Researcher: The target is UPF0251 protein GYA49_00020, from Bacteria candidate phyla.

Target sequence: MSRPRRPRQLFFEPQTYYFKPQGIPLRLLDEVVLSSSELEALKLHDVDGLDHMQAAAKMGISQPTFGRDLDRAYKKIAQAIISGKAIKIEYQKDE

Starting minibinder: GEEEEEEEEEEEEEAELYARIQKNFERSWRNMKEDLKELRKNEEEGDSEEKERKLLILEIFYKVFPKVFRENSKKLIKSGKPLPFYIFEVIYYQ

Predicted starting complex, target first:
Amino acid sequence: MSRPRRPRQLFFEPQTYYFKPQGIPLRLLDEVVLSSSELEALKLHDVDGLDHMQAAAKMGISQPTFGRDLDRAYKKIAQAIISGKAIKIEYQKDE
Amino acid sequence: GEEEEEEEEEEEEEAELYARIQKNFERSWRNMKEDLKELRKNEEEGDSEEKERKLLILEIFYKVFPKVFRENSKKLIKSGKPLPFYIFEVIYYQ
């Protein structure tokens, strides 16, 4: 007799990742938050090597929307580098 | 003349500043490369969802950091504003 599936189950402990200056406690840093769509745009374009058309198709969005997500991601990373901010990353895989 | 000497001194100072910032960038980038190697070698039970997330995040920044840093560090140096001499890292909290 099989048990019901519960793949979305239950004792998750969320993890938060940061890209930040070394040696400065996180509580002393301003934060910039990288959204899930911005993170996925970076992955598809800069890690997987897809062009804007291919990446947008994989995300199910328009090319202009993809371009804006990617631009925001780059600007946030640049802001953190230039101003010494922490980038907070809350990667949440859709169940 | 004197104007030319002042321009040469400013150019040398900018080059020295850029070189110091470049060293910190290269160190950060090498550290991320080594962290990727270590994480990929880790065979503890942990082809877990957590390990996959760490790999993904670290690989994104390893690929993106040099591009964004290079495009922006020269702009800051030329603006004359103080620049952070940071070494950057990816970390997580549990």

Modeller: All structures and binding effects here come from computation, not experiment.

Researcher: I91, on the binder's strand, makes a backbone hydrogen bond with target Y18 and lies against Y18 and K20. Does I91V improve predicted binding?

Modeller: No, it's roughly neutral, so the parent sequence stays. Valine keeps those contacts, suggesting that a smaller beta-branched residue is enough.

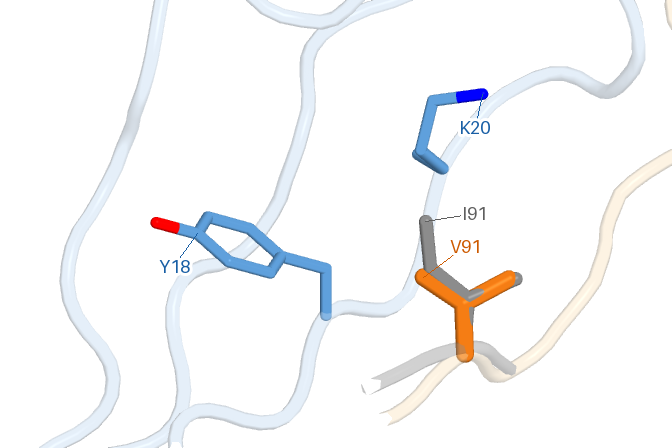
I91V beside target Y18 and K20, with the old side chain gray, the new one orange and target residues blue. Throughout, dashed lines are the polar contacts of just the one model drawn; the text goes by what most predictions agree on, which may be fewer bonds.

Researcher: K54, in the binder's second helix, rests on target Y17. How's modelled binding affected by K54E?

Modeller: Negatively. Glutamate still touches Y17, but lysine's longer, positively charged side chain may suit the aromatic ring better.

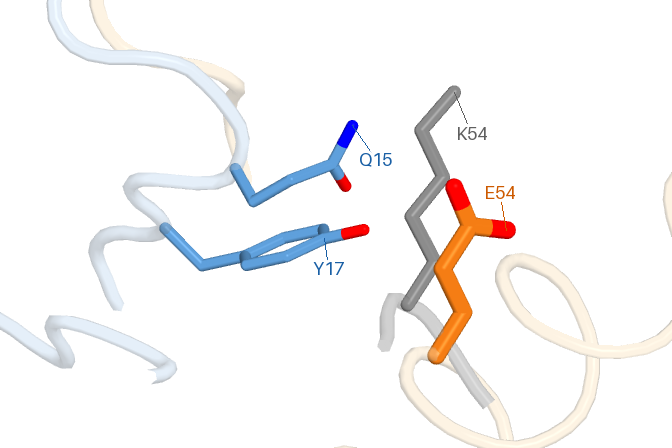
K54E with target Q15 and Y17.

Researcher: The binder's loop residue P84 touches target I82. Is predicted binding stronger or weaker with P84N?

Modeller: Neither; about equal, and the swap isn't kept. Asparagine only grazes target Q22 and I24, while binder F85 gains contact with target I24 and G84, which may compensate.

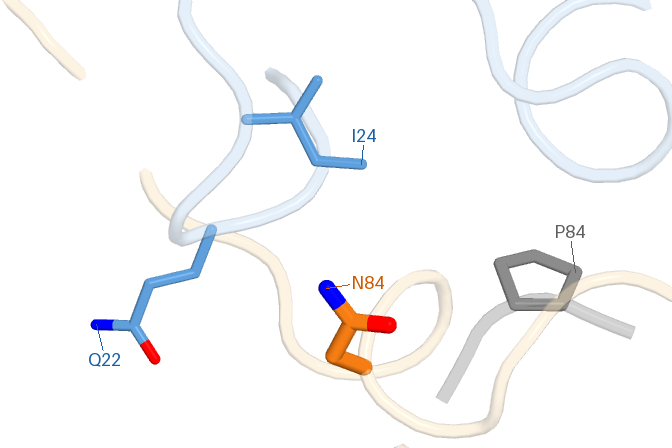
P84N near target Q22 and I24, with the old binder overlaid on the new pose.

Researcher: Would P84K, replacing that same proline beside target I82, be expected to mature affinity?

Modeller: No, predicted affinity stays flat, and proline remains. Lysine just brushes target Q22, and binder F85 again reaches target I24 and G84. The loop seems able to accommodate either polar residue.

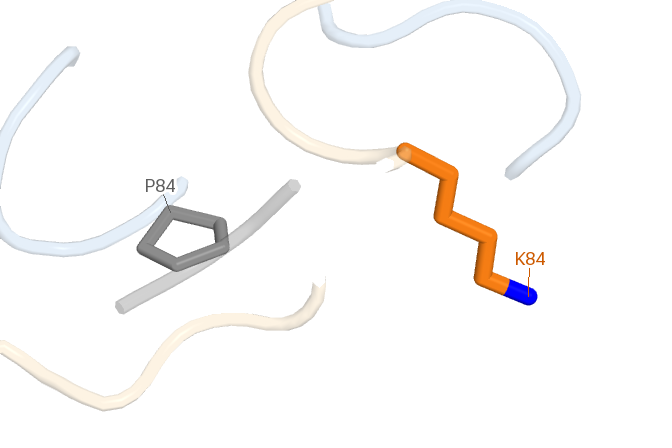
P84K, with the old binder overlaid on the new pose and no target residue close enough to draw.

Researcher: R53, in the binder's second helix, leans on target Y91. How does the R53E design compare with the parent sequence in computed affinity?

Modeller: It matches it closely and isn't carried forward. Glutamate keeps Y91 and adds packing and a hydrogen bond with target Y17. The cost of shedding water from a carboxylate may cancel that gain.

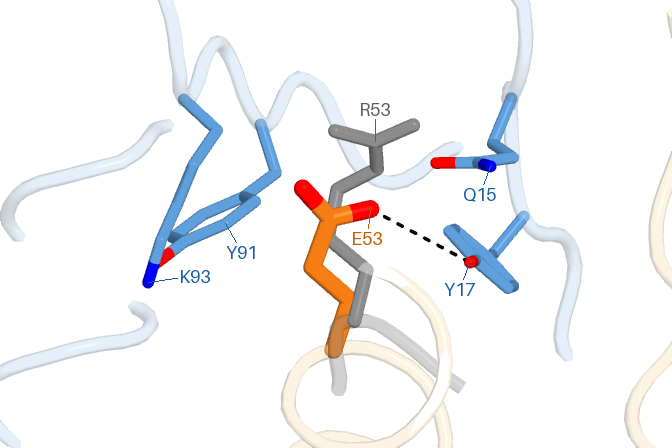
R53E with target Q15, Y17, Y91 and K93.

Researcher: Further along that helix, V68 sits against target I77, A78 and I81. Would V68L be expected to raise or lower binding?

Modeller: Lower it, most likely. Leucine meets target Y74 and I77 but leaves A78 and I81, and binder K67 loses its salt bridge to target D46. The longer side chain probably fits poorly and disturbs its neighbour.

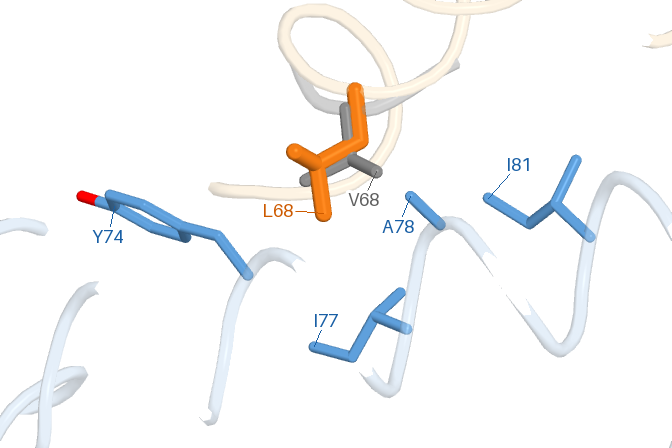
V68L with target Y74, I77, A78 and I81.

Researcher: F88, on the binder's strand, contacts target F19, K20, P21 and I81. Does F88P improve predicted binding?

Modeller: No, it makes it worse. Proline retains only F19, and the backbone hydrogen bonds from binder I87 and E89 to target Q22 and K20 disappear, though binder F85 picks up Q22. Losing the aromatic ring and introducing a poor strand former probably both contribute.

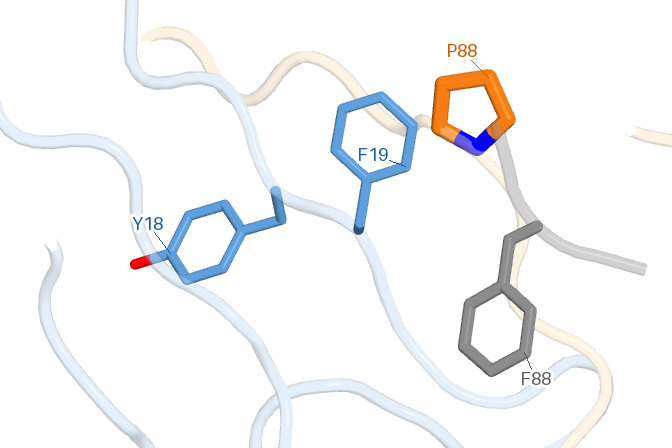
F88P near target Y18 and F19, with the old binder overlaid on the new pose.

Researcher: M32 reaches from the binder's first helix to target F19. How's modelled binding affected by M32K?

Modeller: Negatively. Lysine makes no lasting contact with the target. Methionine probably helps cover the hydrophobic ring, whereas a charged tip prefers water.

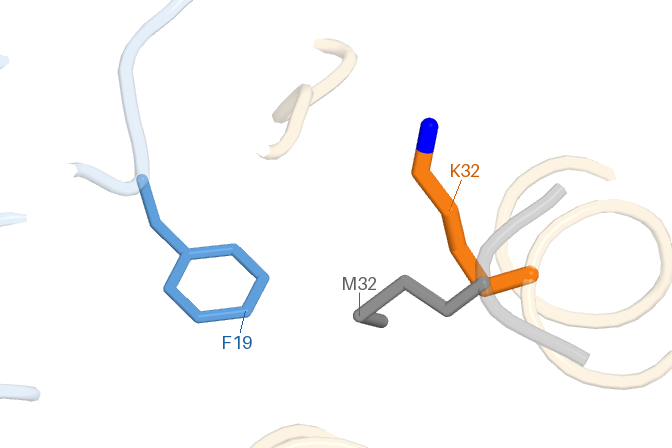
M32K with target F19.

Researcher: E89, on the binder's strand, has a backbone hydrogen bond and a salt bridge with target K20, and touches target Q22. Pick the word for E89K's predicted binding: stronger or weaker?

Modeller: Stronger, and this design becomes the parent sequence. K89 still lies against target K20, but its backbone now bonds to target Y18, while binder I91 moves its bond to target T16. The strand pairing has slid by two residues. That register may fit well enough to outweigh the lost salt bridge.

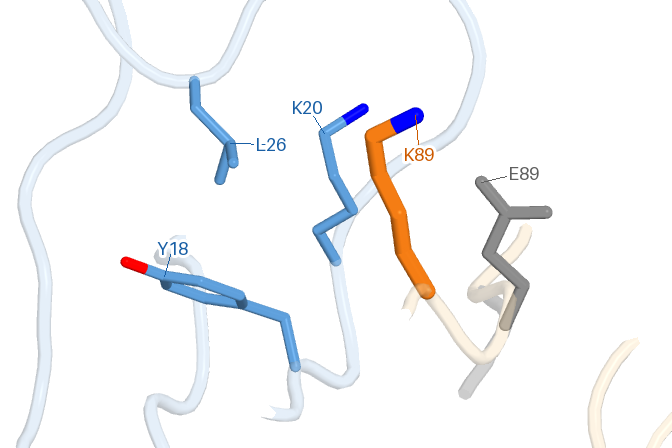
E89K near target Y18, K20 and L26, with the old binder overlaid on the new pose.

Researcher: In this parent sequence, L76 of the second helix touches target I81 and I82. Would L76K count as an affinity-maturing swap?

Modeller: No, it erodes predicted affinity. Lysine doesn't stay in contact, and binder K75 also leaves target I82. Binder L83 and P84 move onto I82, but apparently cannot replace leucine on this hydrophobic patch.

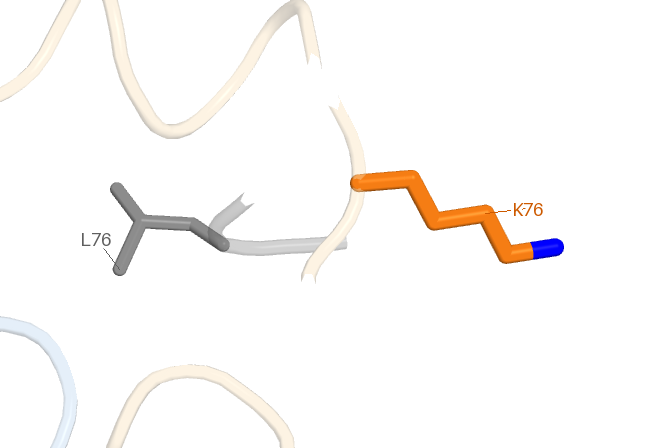
L76K, with the old binder overlaid on the new pose and no target residue close enough to draw.

Researcher: Binder I91 now pairs with target T16 and rests on target Y18 and L26. How does I91L compare with the parent sequence in computed affinity?

Modeller: It falls short. Leucine pairs with target Y18 and touches K20, as in the earlier register. Beta branching may help hold the strand in place, though valine's neutral result comes from before the shift.

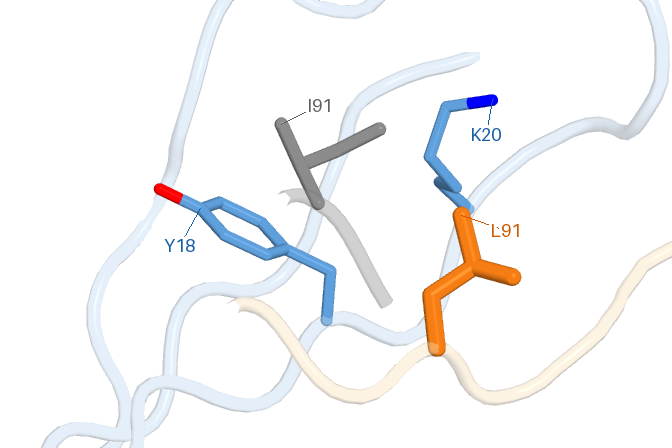
I91L near target Y18 and K20, with the old binder overlaid on the new pose.

Researcher: Its strand neighbour V90 contacts target Y17. Would V90L be expected to raise or lower binding?

Modeller: Lower it, most likely. Leucine touches target F19 instead, as valine does in the starting design. This too may reflect a strand less settled in its new register.

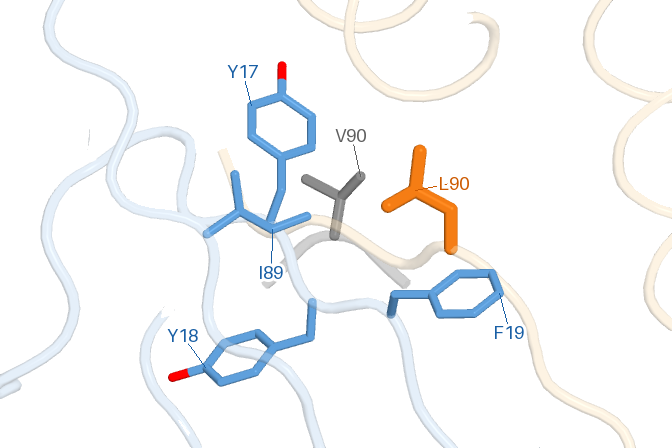
V90L near target Y17, Y18, F19 and I89, with the old binder overlaid on the new pose.

Researcher: E45 sits in a binder loop, with no stable target contact. Does E45P improve predicted binding?

Modeller: No, it makes it worse. Proline has no stable contact either, and the small changes elsewhere offer no clear explanation. It might constrain the loop that positions the two helices.

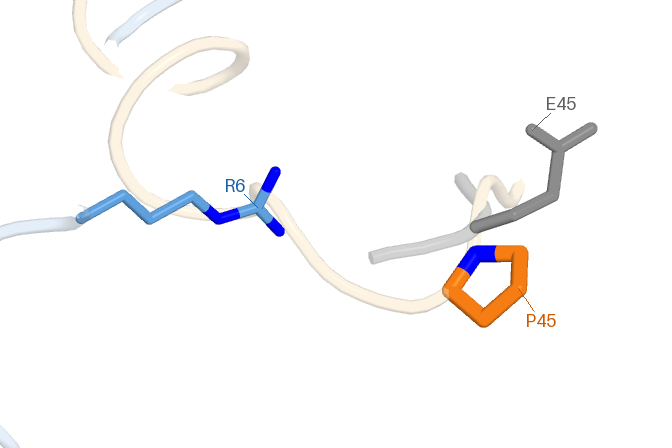
E45P with target R6.

Researcher: K67, in the binder's second helix, forms a salt bridge with target D46, and both rests on and hydrogen bonds to target Y74. How's modelled binding affected by K67E?

Modeller: Negatively. Glutamate loses all those interactions, probably because the negative charge of D46 repels it.

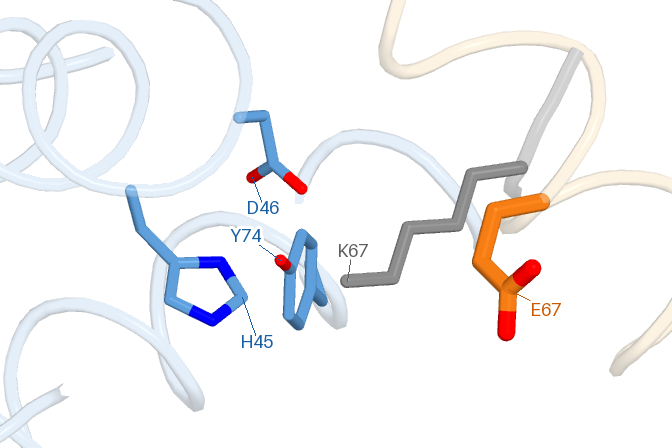
K67E with target H45, D46 and Y74.

Researcher: The binder's loop residue P84 now lies against target P21 and G84. Is predicted binding stronger or weaker with P84I?

Modeller: Weaker. Isoleucine only skims target Q22, and binder Y86 loses target P21. Proline may matter more in the shifted register, or isoleucine may suit the loop less than asparagine and lysine do. Those swaps have a different parent sequence, so either reading is possible.

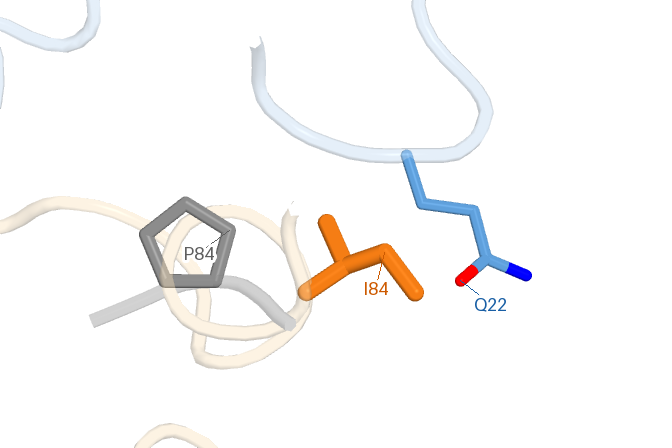
P84I near target Q22, with the old binder overlaid on the new pose.

Researcher: F61, in the binder's second helix, nestles among target F19, L34, I77, I87 and I89. Would F61H be considered affinity-maturing?

Modeller: No, it erodes predicted affinity severely. Histidine keeps only F19. Its smaller, more polar ring probably underfills this hydrophobic pocket, where the surrounding side chains offer its nitrogens no hydrogen bonds.

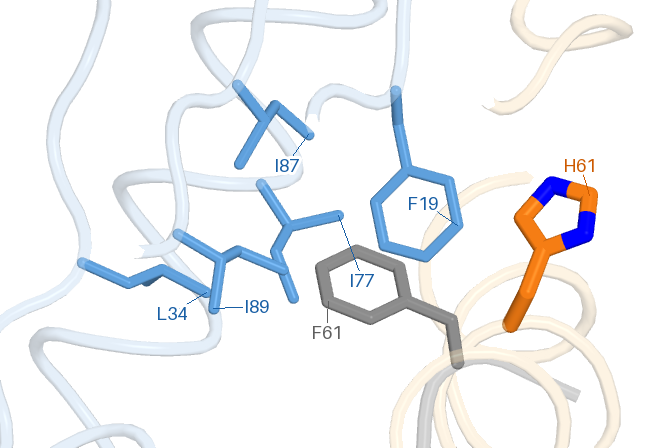
F61H with target F19, L34, I77, I87 and I89.

Researcher: Back on the binder's strand, V90 touches target Y17. How does V90Y compare with the parent sequence in computed affinity?

Modeller: It falls short. Tyrosine reaches both target Y17 and F19, but binder I91 loses its packing against target Y18. Together with V90L, this suggests a preference for a compact, beta-branched side chain.

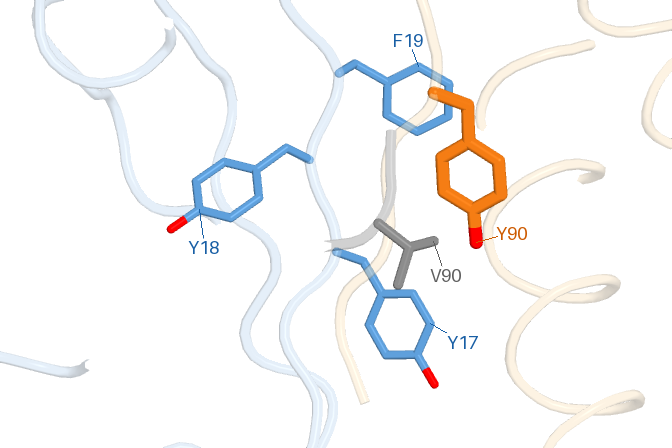
V90Y near target Y17, Y18 and F19, with the old binder overlaid on the new pose.

Researcher: I21, in the binder's first helix, makes no persistent target contact. Would I21N be expected to raise or lower binding?

Modeller: Raise it, most likely, so it joins E89K in the parent sequence. Asparagine also stays off the target, and the contacts don't explain the gain. An indirect effect on the binder's fold is possible.

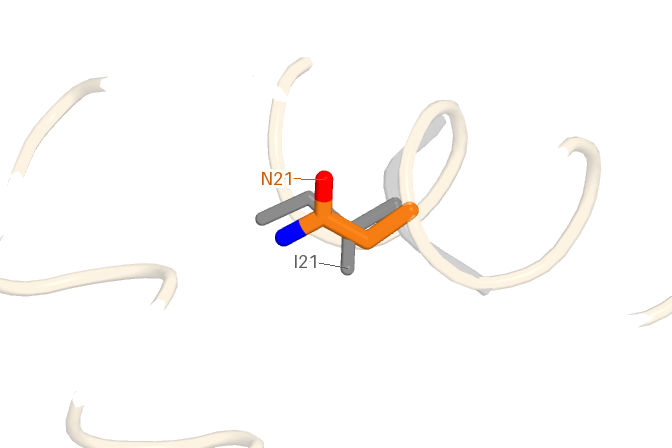
I21N, with no target residue close enough to draw.

Researcher: V64, in the binder's second helix, sits against target L42, D46 and Y74. Does V64W improve predicted binding?

Modeller: No, it makes it far worse. Tryptophan keeps those neighbours and adds a hydrogen bond to D46, but binder K67 loses its hydrogen bond to target Y74, and binder L76 leaves target I81. The bulky ring probably changes how the helix sits.

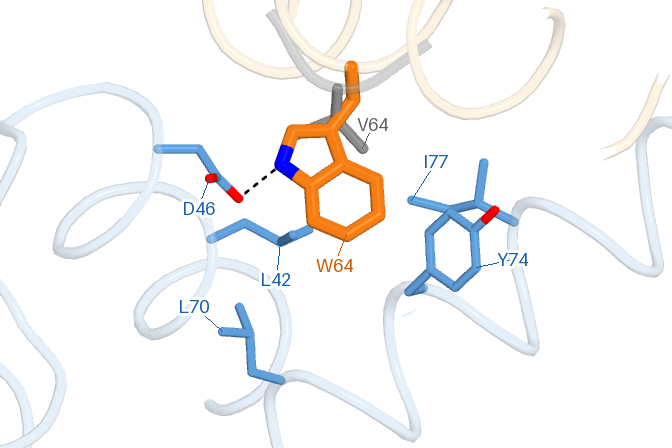
V64W with target L42, D46, L70, Y74 and I77.

Researcher: Which design is best overall?

Modeller: The one carrying E89K and I21N. Its predicted binding is far better than the starting design's, and its interface is modelled with confidence.

Final sequence: GEEEEEEEEEEEEEAELYARNQKNFERSWRNMKEDLKELRKNEEEGDSEEKERKLLILEIFYKVFPKVFRENSKKLIKSGKPLPFYIFKVIYYQ

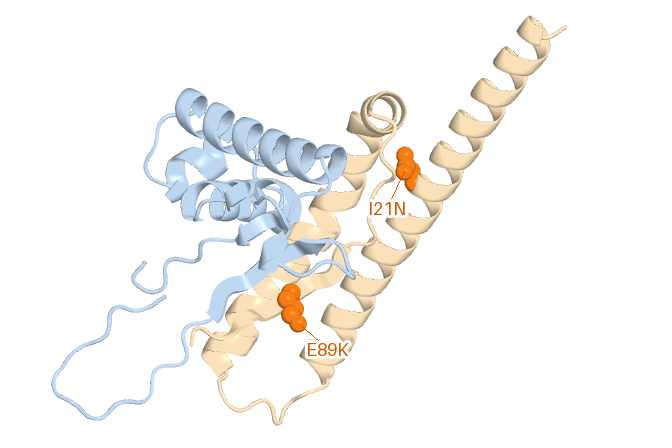
The whole final complex, with the target pale blue, the binder pale orange and side chains that differ from the start as orange spheres.

Researcher: What does this target want from a binder?

Modeller: The predictions favor a helix with a closely fitted hydrophobic face, alongside a strand that pairs with the target's own. On the binder's helix, they favor a large nonpolar ring at 61, small valines at 64 and 68, leucine at 76, and a positive K67 facing target D46 and Y74. Binder M32 adds nonpolar cover for target F19.

For the strand, they favor the register seen with K89, in which binder F85, I87, K89 and I91 make backbone bonds to target Q22, K20, Y18 and T16, respectively. That arrangement does best with beta-branched residues at binder 90 and 91, retaining F88 and the loop's P84. Away from the interface, binder N21 is preferred for unclear reasons.

They argue against extra bulk at binder 64, 68 and 90, polar or charged replacements at 32, 61 and 76, glutamate at 54 and 67, and proline at 45 and 88. A new hydrogen bond or a lost salt bridge is a poor guide by itself, since predicted binding seems to depend more on how the whole helix and strand fit.